Biochemist: Which surface does this minibinder cover on its target, a DUF1579 domain-containing protein from Actinomycetes?

The target sequence is: MTPTVDDLPLTLGRWHSTGTVLDESGRATAHIDGTDVYTALPGGAWIAHEVDVHIGSEHTVAHELIGGAHPDGGWSMYAFDESPTPGVMRLSAEAPDLLLLSGDGVRSWFSHRAGPDHMTTEWERVVDGIWIPWMSMRFDRI

The starting binder is: LSGLTDEEKRRMLESDLERNIRHHKDVKESLARPGTYGGYTRAALQYTARDDVREIRRIIRELRRLA

Computed backbone of the complex, before any changes:
């Protein structure tokens, strides 16, 4: 079954994004602040995602497409940056209010458990064979 | 323990330094893999790599203070 934008209605819209980057001891090392926008594209198969944030003092703008069918189930997330090869990660529904974004040694748990106008993400990455917290973010619908 | 000696502090700092250098290498290797991560993830990894350098420099300064 090919996922559609209807399966992710709580993520669409414009969000004020805040968070922290954590070091391997769990200490906050940077603040994250900016905007994330999710827009359904015509045809219902894709969501465009725009990232416009600061991580510490660094300004980051990124463009991603979420949709289609991932070979292992769920959706694909394609990211376009300075690399000529787009990044690819998988997004899957783990529960009605919980999504998992996963890639090589990186994952993020997207949660809407605080209601439809709030989302959190909890990012982890593998260090020395162990998943450790890496970023913690919240998103408030504008 | 009645307190940390300078030798004990040096050993702890040297261990922390080795761990941070290894972590920095791992982050740089992740960044070098094409087609693996999205822009949000790559930006965070780039930040993390720079933070590793800052921590390494801090540890070296502390080791010099104990010299």
């Amino acid at each position: 079954m090919t996922p559609t934008v209807d399966d992710l209605p709580l993520t669409l819209g414009r969000w004020h994004s805040t968070g922290t980057v954590l070091d391997e001891s769990g200490r906050a090392t940077a603040h994250i602040d900016g905007t994330d926008v999710y827009t359904a594209l015509p045809g219902g198969a894709w969501i465009a995602h725009e990232v416009d944030v600061h991580i510490g003092s660094e300004h980051t703008v990124a463009h991603e497409l979420i949709g289609g069918a991932h070979p292992d189930g769920g959706w694909s997330m394609y990211a376009f940056d300075e690399s000529p090869t787009p990044g690819v990660m998988r997004l899957s529904a783990e529960a009605p209010d919980l999504l998992l974004l996963s890639g090589d040694g990186v994952r993020s748990w997207f949660s809407h458990r605080a209601g439809p106008d709030h989302m959190t993400t909890e990012w982890e990455r593998v260090v020395d064979g162990i998943w450790i917290p890496w970023m913690s973010m919240r998103f408030d619908r504008i | 323990l009645s307190g940390l000696t300078d030798e004990e502090k040096r050993r702890m700092l040297e261990s922390d330094l080795e761990r941070n250098i290894r972590h920095h290498k791992d982050v740089k290797e992740s960044l070098a893999r094409p087609g693996t991560y999205g822009g949000y993830t790559r930006a965070a990894l780039q930040y993390t790599a720079r933070d590793d350098v800052r921590e390494i420099r801090r540890i070296i300064r502390e080791l010099r203070r104990l010299a």

Structural biologist: It covers a stretch of strands rich in hydrophobic side chains and bordered by acidic loops, using two helices and the loop between them. All structures and binding changes here come from computation, not experiment.

Biochemist: The first mutant has T to V at position 36 and Y to F at position 40. The threonine touches target D104, and the tyrosine target D36, V51 and M137.

Structural biologist: It is a far better predicted binder and becomes the current lead. Binder V36 makes a backbone hydrogen bond with target V88. Binder F40 nestles among target V51, V53, I55, W123, M135 and M137, its backbone bonding to E64. This greasy pocket probably prefers a ring without a hydroxyl, though either edit could contribute.

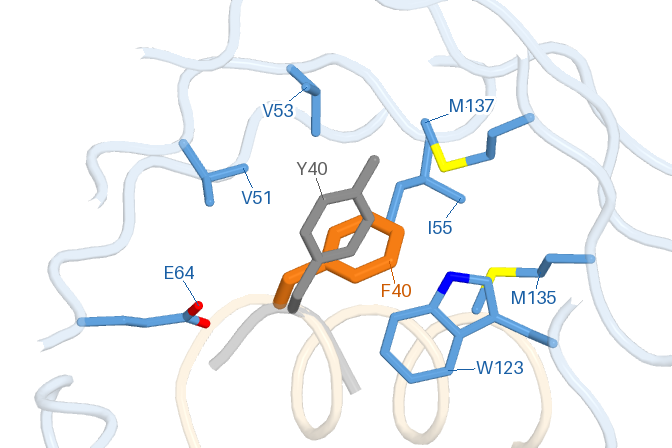
Y to F at position 40, old side chain gray and new orange, with target residues including V51, W123 and M135 in blue. The close-ups each come from a single predicted structure, whose polar contacts are dashed; some don't hold up in repeat predictions, and the text doesn't count them.

Biochemist: What about G to A at position 35, which grazes target T85 through V88, with F to H at position 40, in that pocket?

Structural biologist: That gives a far poorer predicted binder, with no reliable placement on the target. Histidine may be too polar for the pocket, or the binder loop may need glycine's flexibility.

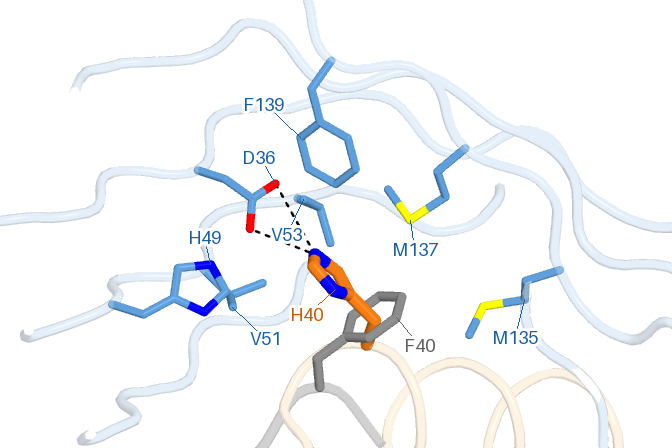
F to H at position 40, with target V51, V53, M135 and M137.

Biochemist: And Y to V at position 47 with R to Y at position 50? The old tyrosine contacts target V21, T29, A30 and I55, and the arginine pairs with target E58.

Structural biologist: Predicted binding is about the same, so the current lead stays. Both new residues touch target E58, and the valine also meets I55. New contacts, including a hydrogen bond from binder D51 to target T29, may offset the losses.

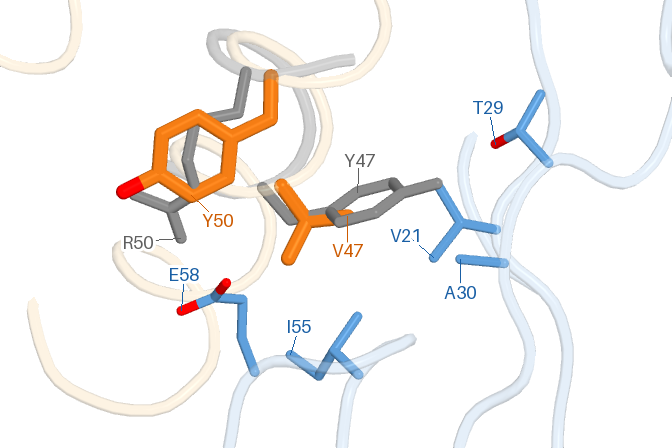
Y to V at position 47 and R to Y at position 50, with target T29, I55 and E58.

Biochemist: Next is F to V at position 40, in the pocket, with R to M at position 50, target E58's partner.

Structural biologist: This mutant is a poorer predicted binder. Valine only brushes target A62, E64 and W123, probably leaving the pocket underfilled. Methionine rests against target E58 but cannot form a salt bridge.

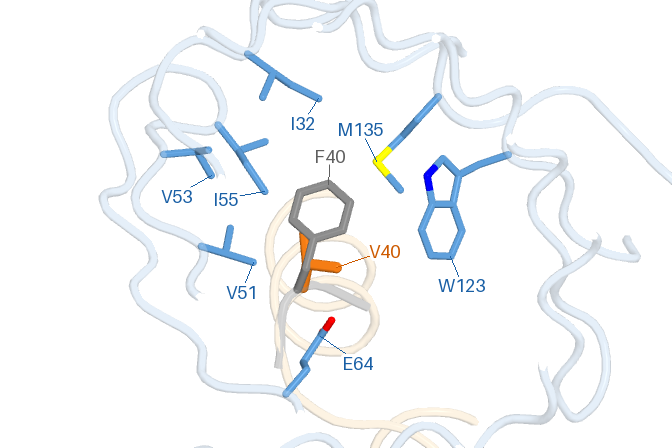
F to V at position 40, with target V51, E64 and W123.

Biochemist: How about A to L at position 43, against target T60, and Y to R at position 47, against target V21, T29, A30 and I55?

Structural biologist: A poorer predicted binder results. Both new residues reach target I55, and arginine pairs with E58. That apparently fails to repay the lost ring contacts, and binder F40 also loses target V51 and E64.

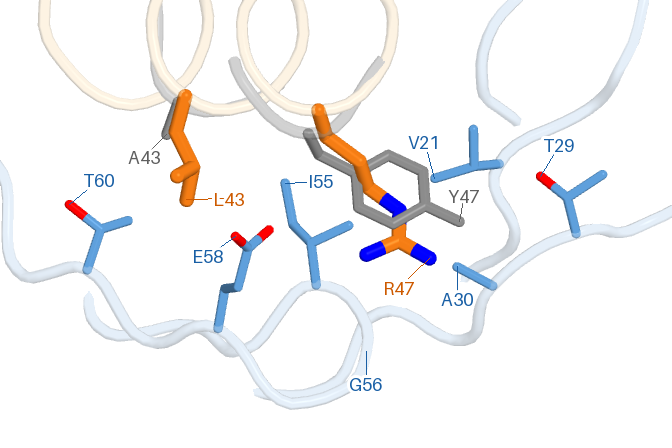
A to L at position 43 and Y to R at position 47, with target I55, E58 and T60.

Biochemist: Then K to R at position 25 and Y to F at position 37? The lysine has no lasting contact, while the tyrosine touches target V106 and hydrogen-bonds to D104's backbone.

Structural biologist: This is a better predicted binder, and both edits carry forward. Binder F37 lies against target M89, G103, D104 and V106, and binder T41 gains target W123. The arginine finds no steady partner, so snugger ring packing is the likelier cause.

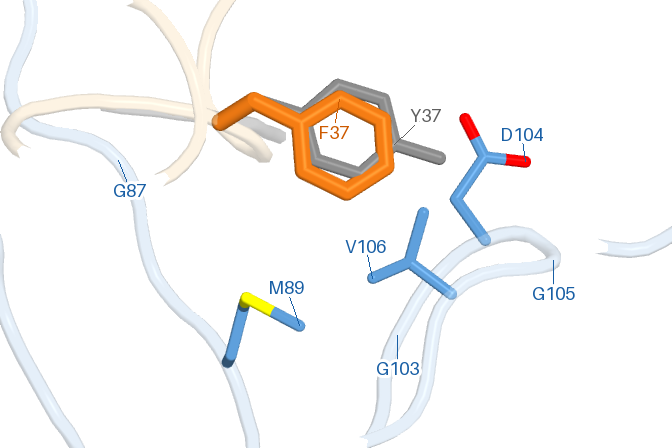
Y to F at position 37, with target M89, G103, D104 and V106.

Biochemist: What of F to Y at position 37, in that same patch, with A to V at position 43, on target T60?

Structural biologist: The pair makes a far poorer predicted binder. Tyrosine regains its hydrogen bond but loses target M89 and G103, again suggesting that packing matters more here. Valine still touches target T60, though its branching may suit the helix less.

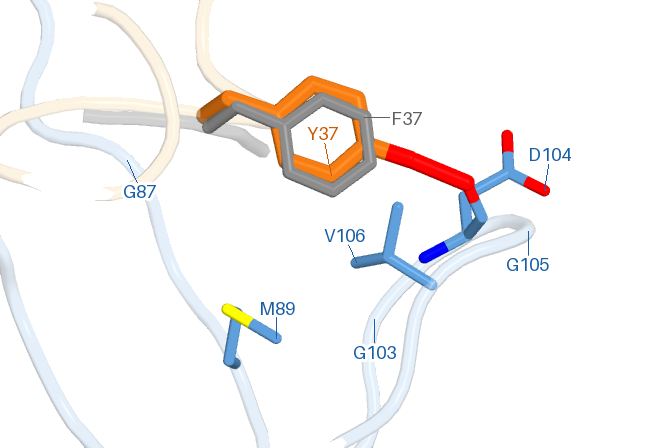
F to Y at position 37, with target M89, G103 and D104.

Biochemist: Suppose both rings change: F to V at position 37, beside target M89 and V106, and F to E at position 40, in the pocket.

Structural biologist: Then it is a far poorer predicted binder. Valine merely skims target G87, while glutamate touches target V51 and sits near D36. Lost packing and repulsion between the acids probably both hurt.

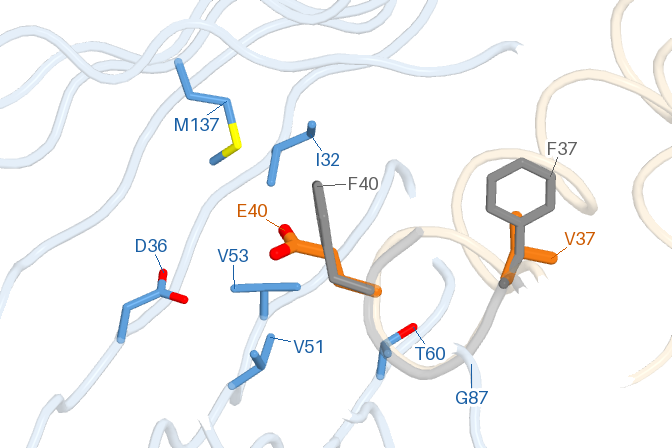
F to V at position 37 and F to E at position 40, with target D36, V51 and G87.

Biochemist: And F to T at position 40, the pocket residue, with T to Y at position 41, which touches target W123 and W134?

Structural biologist: Also a far poorer predicted binder, and its position on the target is uncertain. Threonine may be too small and polar for the pocket, and tyrosine may crowd the tryptophans.

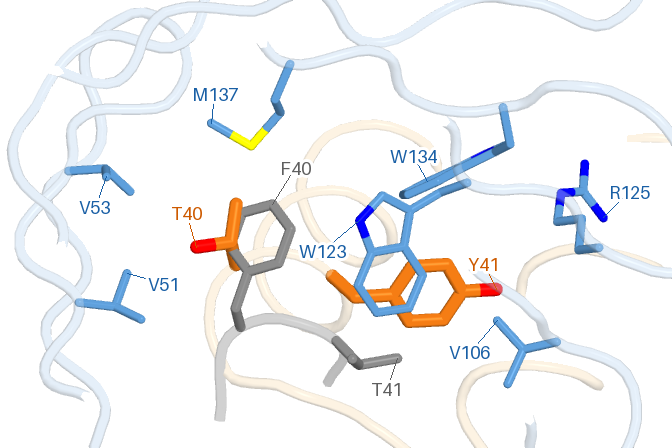
F to T at position 40 and T to Y at position 41, with target V51, W123 and W134.

Biochemist: Another mutant combines G to A at position 35, whose backbone now bonds to target V88, with F to D at position 40, in the pocket.

Structural biologist: It is a far poorer predicted binder, without a trustworthy arrangement to inspect. Burying a charge among hydrophobic residues is probably costly, but the alanine may share the blame.

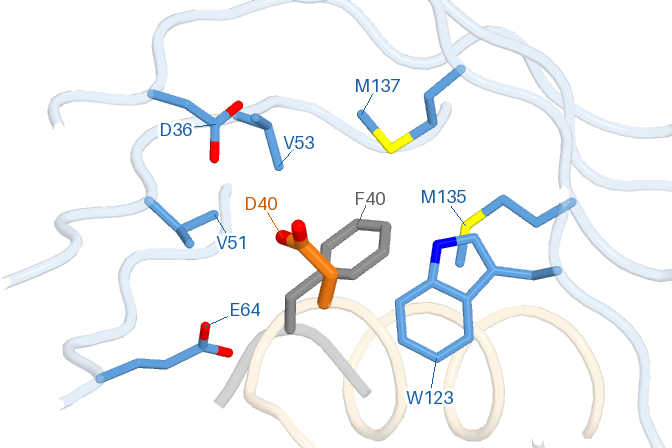
F to D at position 40, with target D36, V51 and W123.

Biochemist: What about R to N at position 33 and T to L at position 48? The arginine pairs with target D104, and the threonine hydrogen-bonds to target W134.

Structural biologist: Together they give a far poorer predicted binder. Asparagine hardly reaches target D104, leucine rests on target V21, and binder F37 loses target G103 and D104. Either lost polar link may help seat the binder.

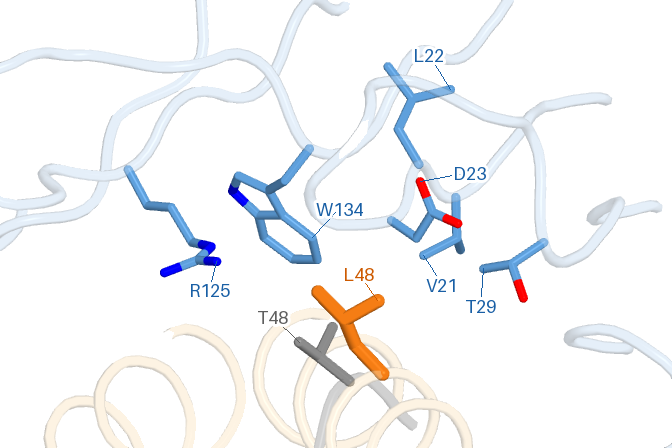
T to L at position 48, with target V21 and W134.

Biochemist: Now take V to Q at position 36, which contacts target V88 and D104, with F to V at position 40, in the pocket.

Structural biologist: That is a far poorer predicted binder. Glutamine bonds to target D104's backbone, but the V88 bond goes, as does binder R33's salt bridge. Valine scarcely meets the pocket walls, so both loop and pocket seem to loosen.

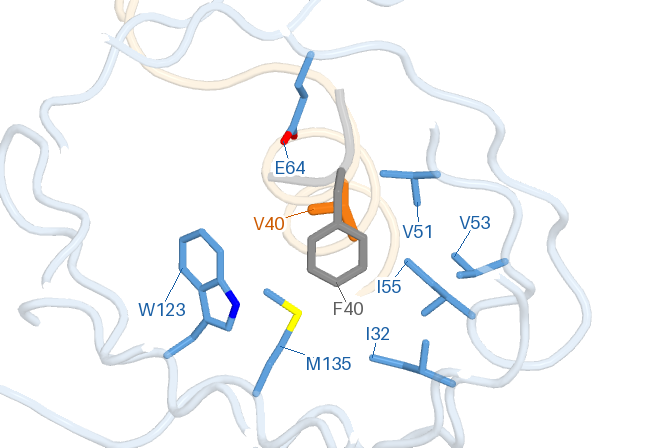
F to V at position 40, with target V51, I55 and E64.

Biochemist: How do R to E at position 42 and Q to Y at position 46 fare? The arginine bridges to target D81 and E82, and the glutamine grazes E82.

Structural biologist: They yield a far poorer predicted binder. Glutamate sits near target D81, binder G39 loses its bond to that residue, and tyrosine finds no steady partner. Reversing the charge beside an acidic loop is the likely problem.

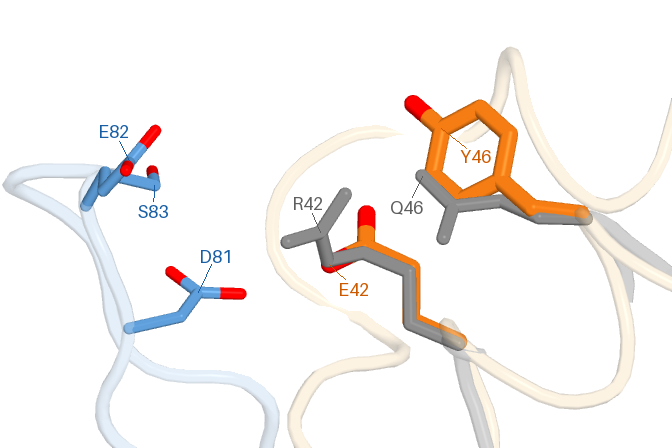
R to E at position 42 and Q to Y at position 46, with target D81, E82 and S83.

Biochemist: And T to V at position 41, against target W123 and W134, plus D to Y at position 52, which has no stable contact?

Structural biologist: This better predicted binder becomes the current lead. Valine keeps both tryptophan contacts and, being nonpolar, may suit them better. Binder Y52 lies against and hydrogen-bonds to target E24 and R125, while binder H23 trades its bond with target R125 for E24 and D128. Either edit could explain the gain.

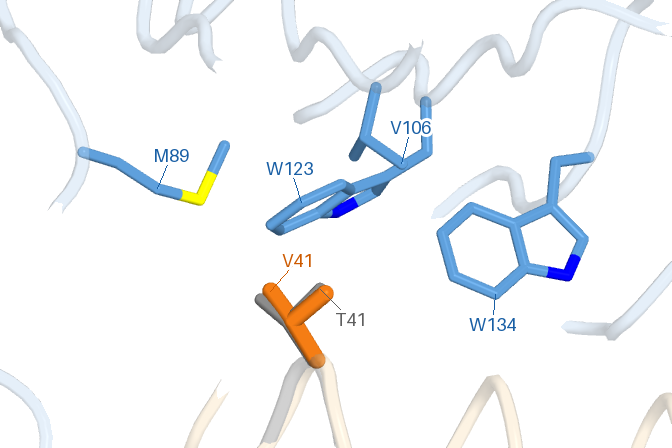
T to V at position 41, with target W123 and W134.

Biochemist: What happens with P to E at position 34, just reaching target T85, and A to I at position 43, on target T60?

Structural biologist: It is a comparable predicted binder, and neither edit is kept. The contacts stay the same, so the extra bulk at position 43 seems to add little.

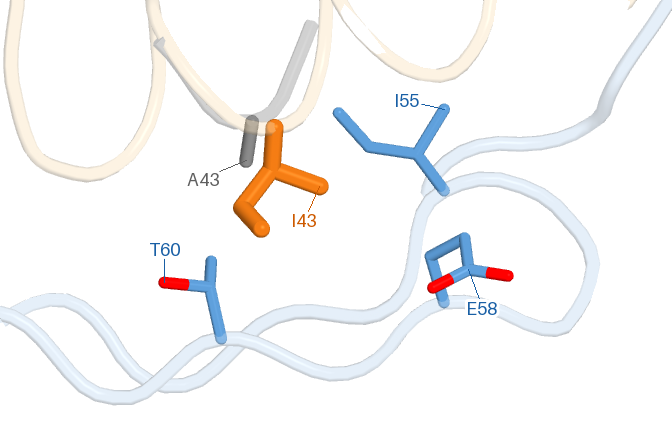
A to I at position 43, with target I55, E58 and T60.

Biochemist: Consider H to E at position 23, touching target E24, V127 and D128, with F to I at position 40, whose pocket contacts now include target I32.

Structural biologist: The result is a poorer predicted binder. Glutamate faces the two acids, and binder Y52 loses target E24. Isoleucine reaches only target V51, I55 and T60. Repulsion and a less filled pocket are both plausible causes.

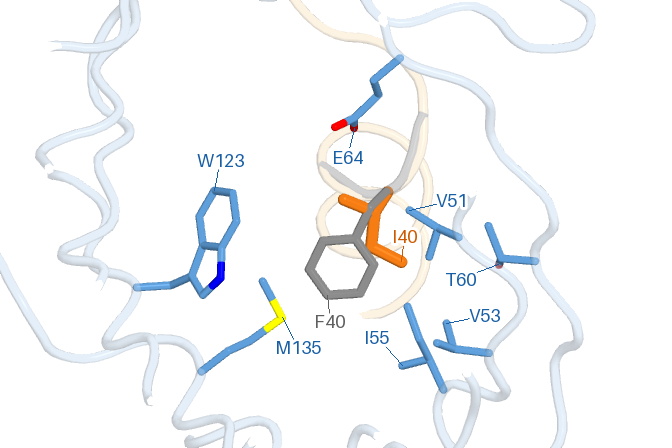
F to I at position 40, with target V51, I55 and T60.

Biochemist: And F to V at position 40, in the pocket, with A to F at position 44, against target W134 and M135?

Structural biologist: It is about as good a predicted binder, so the current lead stands. Valine retains only target V51, but binder F44 adds target I32 and I55 to alanine's contacts. A ring one helical turn along may compensate for the one removed.

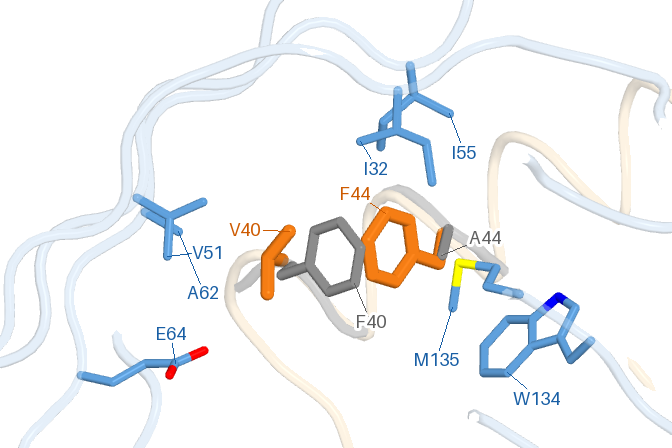
F to V at position 40 and A to F at position 44, with target I32, V51, I55 and M135.

Biochemist: Which design comes out best overall?

Structural biologist: The current lead, a far better predicted binder than the start. It carries K to R at position 25, T to V at position 36, Y to F at positions 37 and 40, T to V at position 41 and D to Y at position 52.

Its sequence is: LSGLTDEEKRRMLESDLERNIRHHRDVKESLARPGVFGGFVRAALQYTARDYVREIRRIIRELRRLA

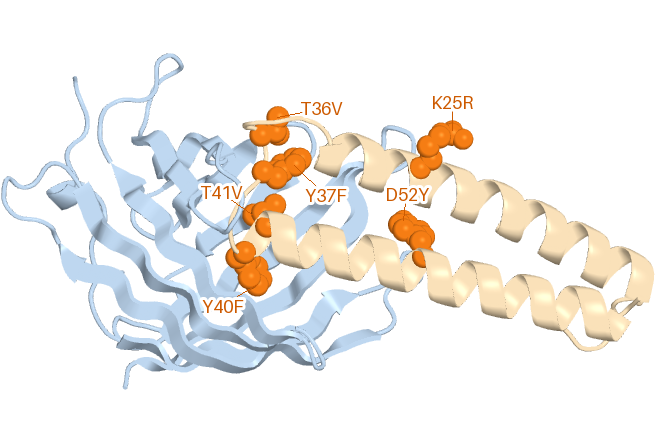
The final complex, target pale blue and binder pale orange, with side chains that differ from the start as orange spheres.

Biochemist: So what does this target want from a binder?

Structural biologist: The edits come in pairs, so individual roles are inferred. The predictions favor a hydrophobic center: phenylalanine at binder position 40 in the pocket, another at 37 by target V106, and valines at 36 and 41. Around it, they favor binder R33 and R42 facing target D104 and D81, binder T48 bonding to target W134, and binder H23 and Y52 engaging target E24.

They disfavor acids facing the target's acidic loops, and polar or charged residues at position 40. A smaller hydrophobic residue there holds level only alongside a new ring at position 44.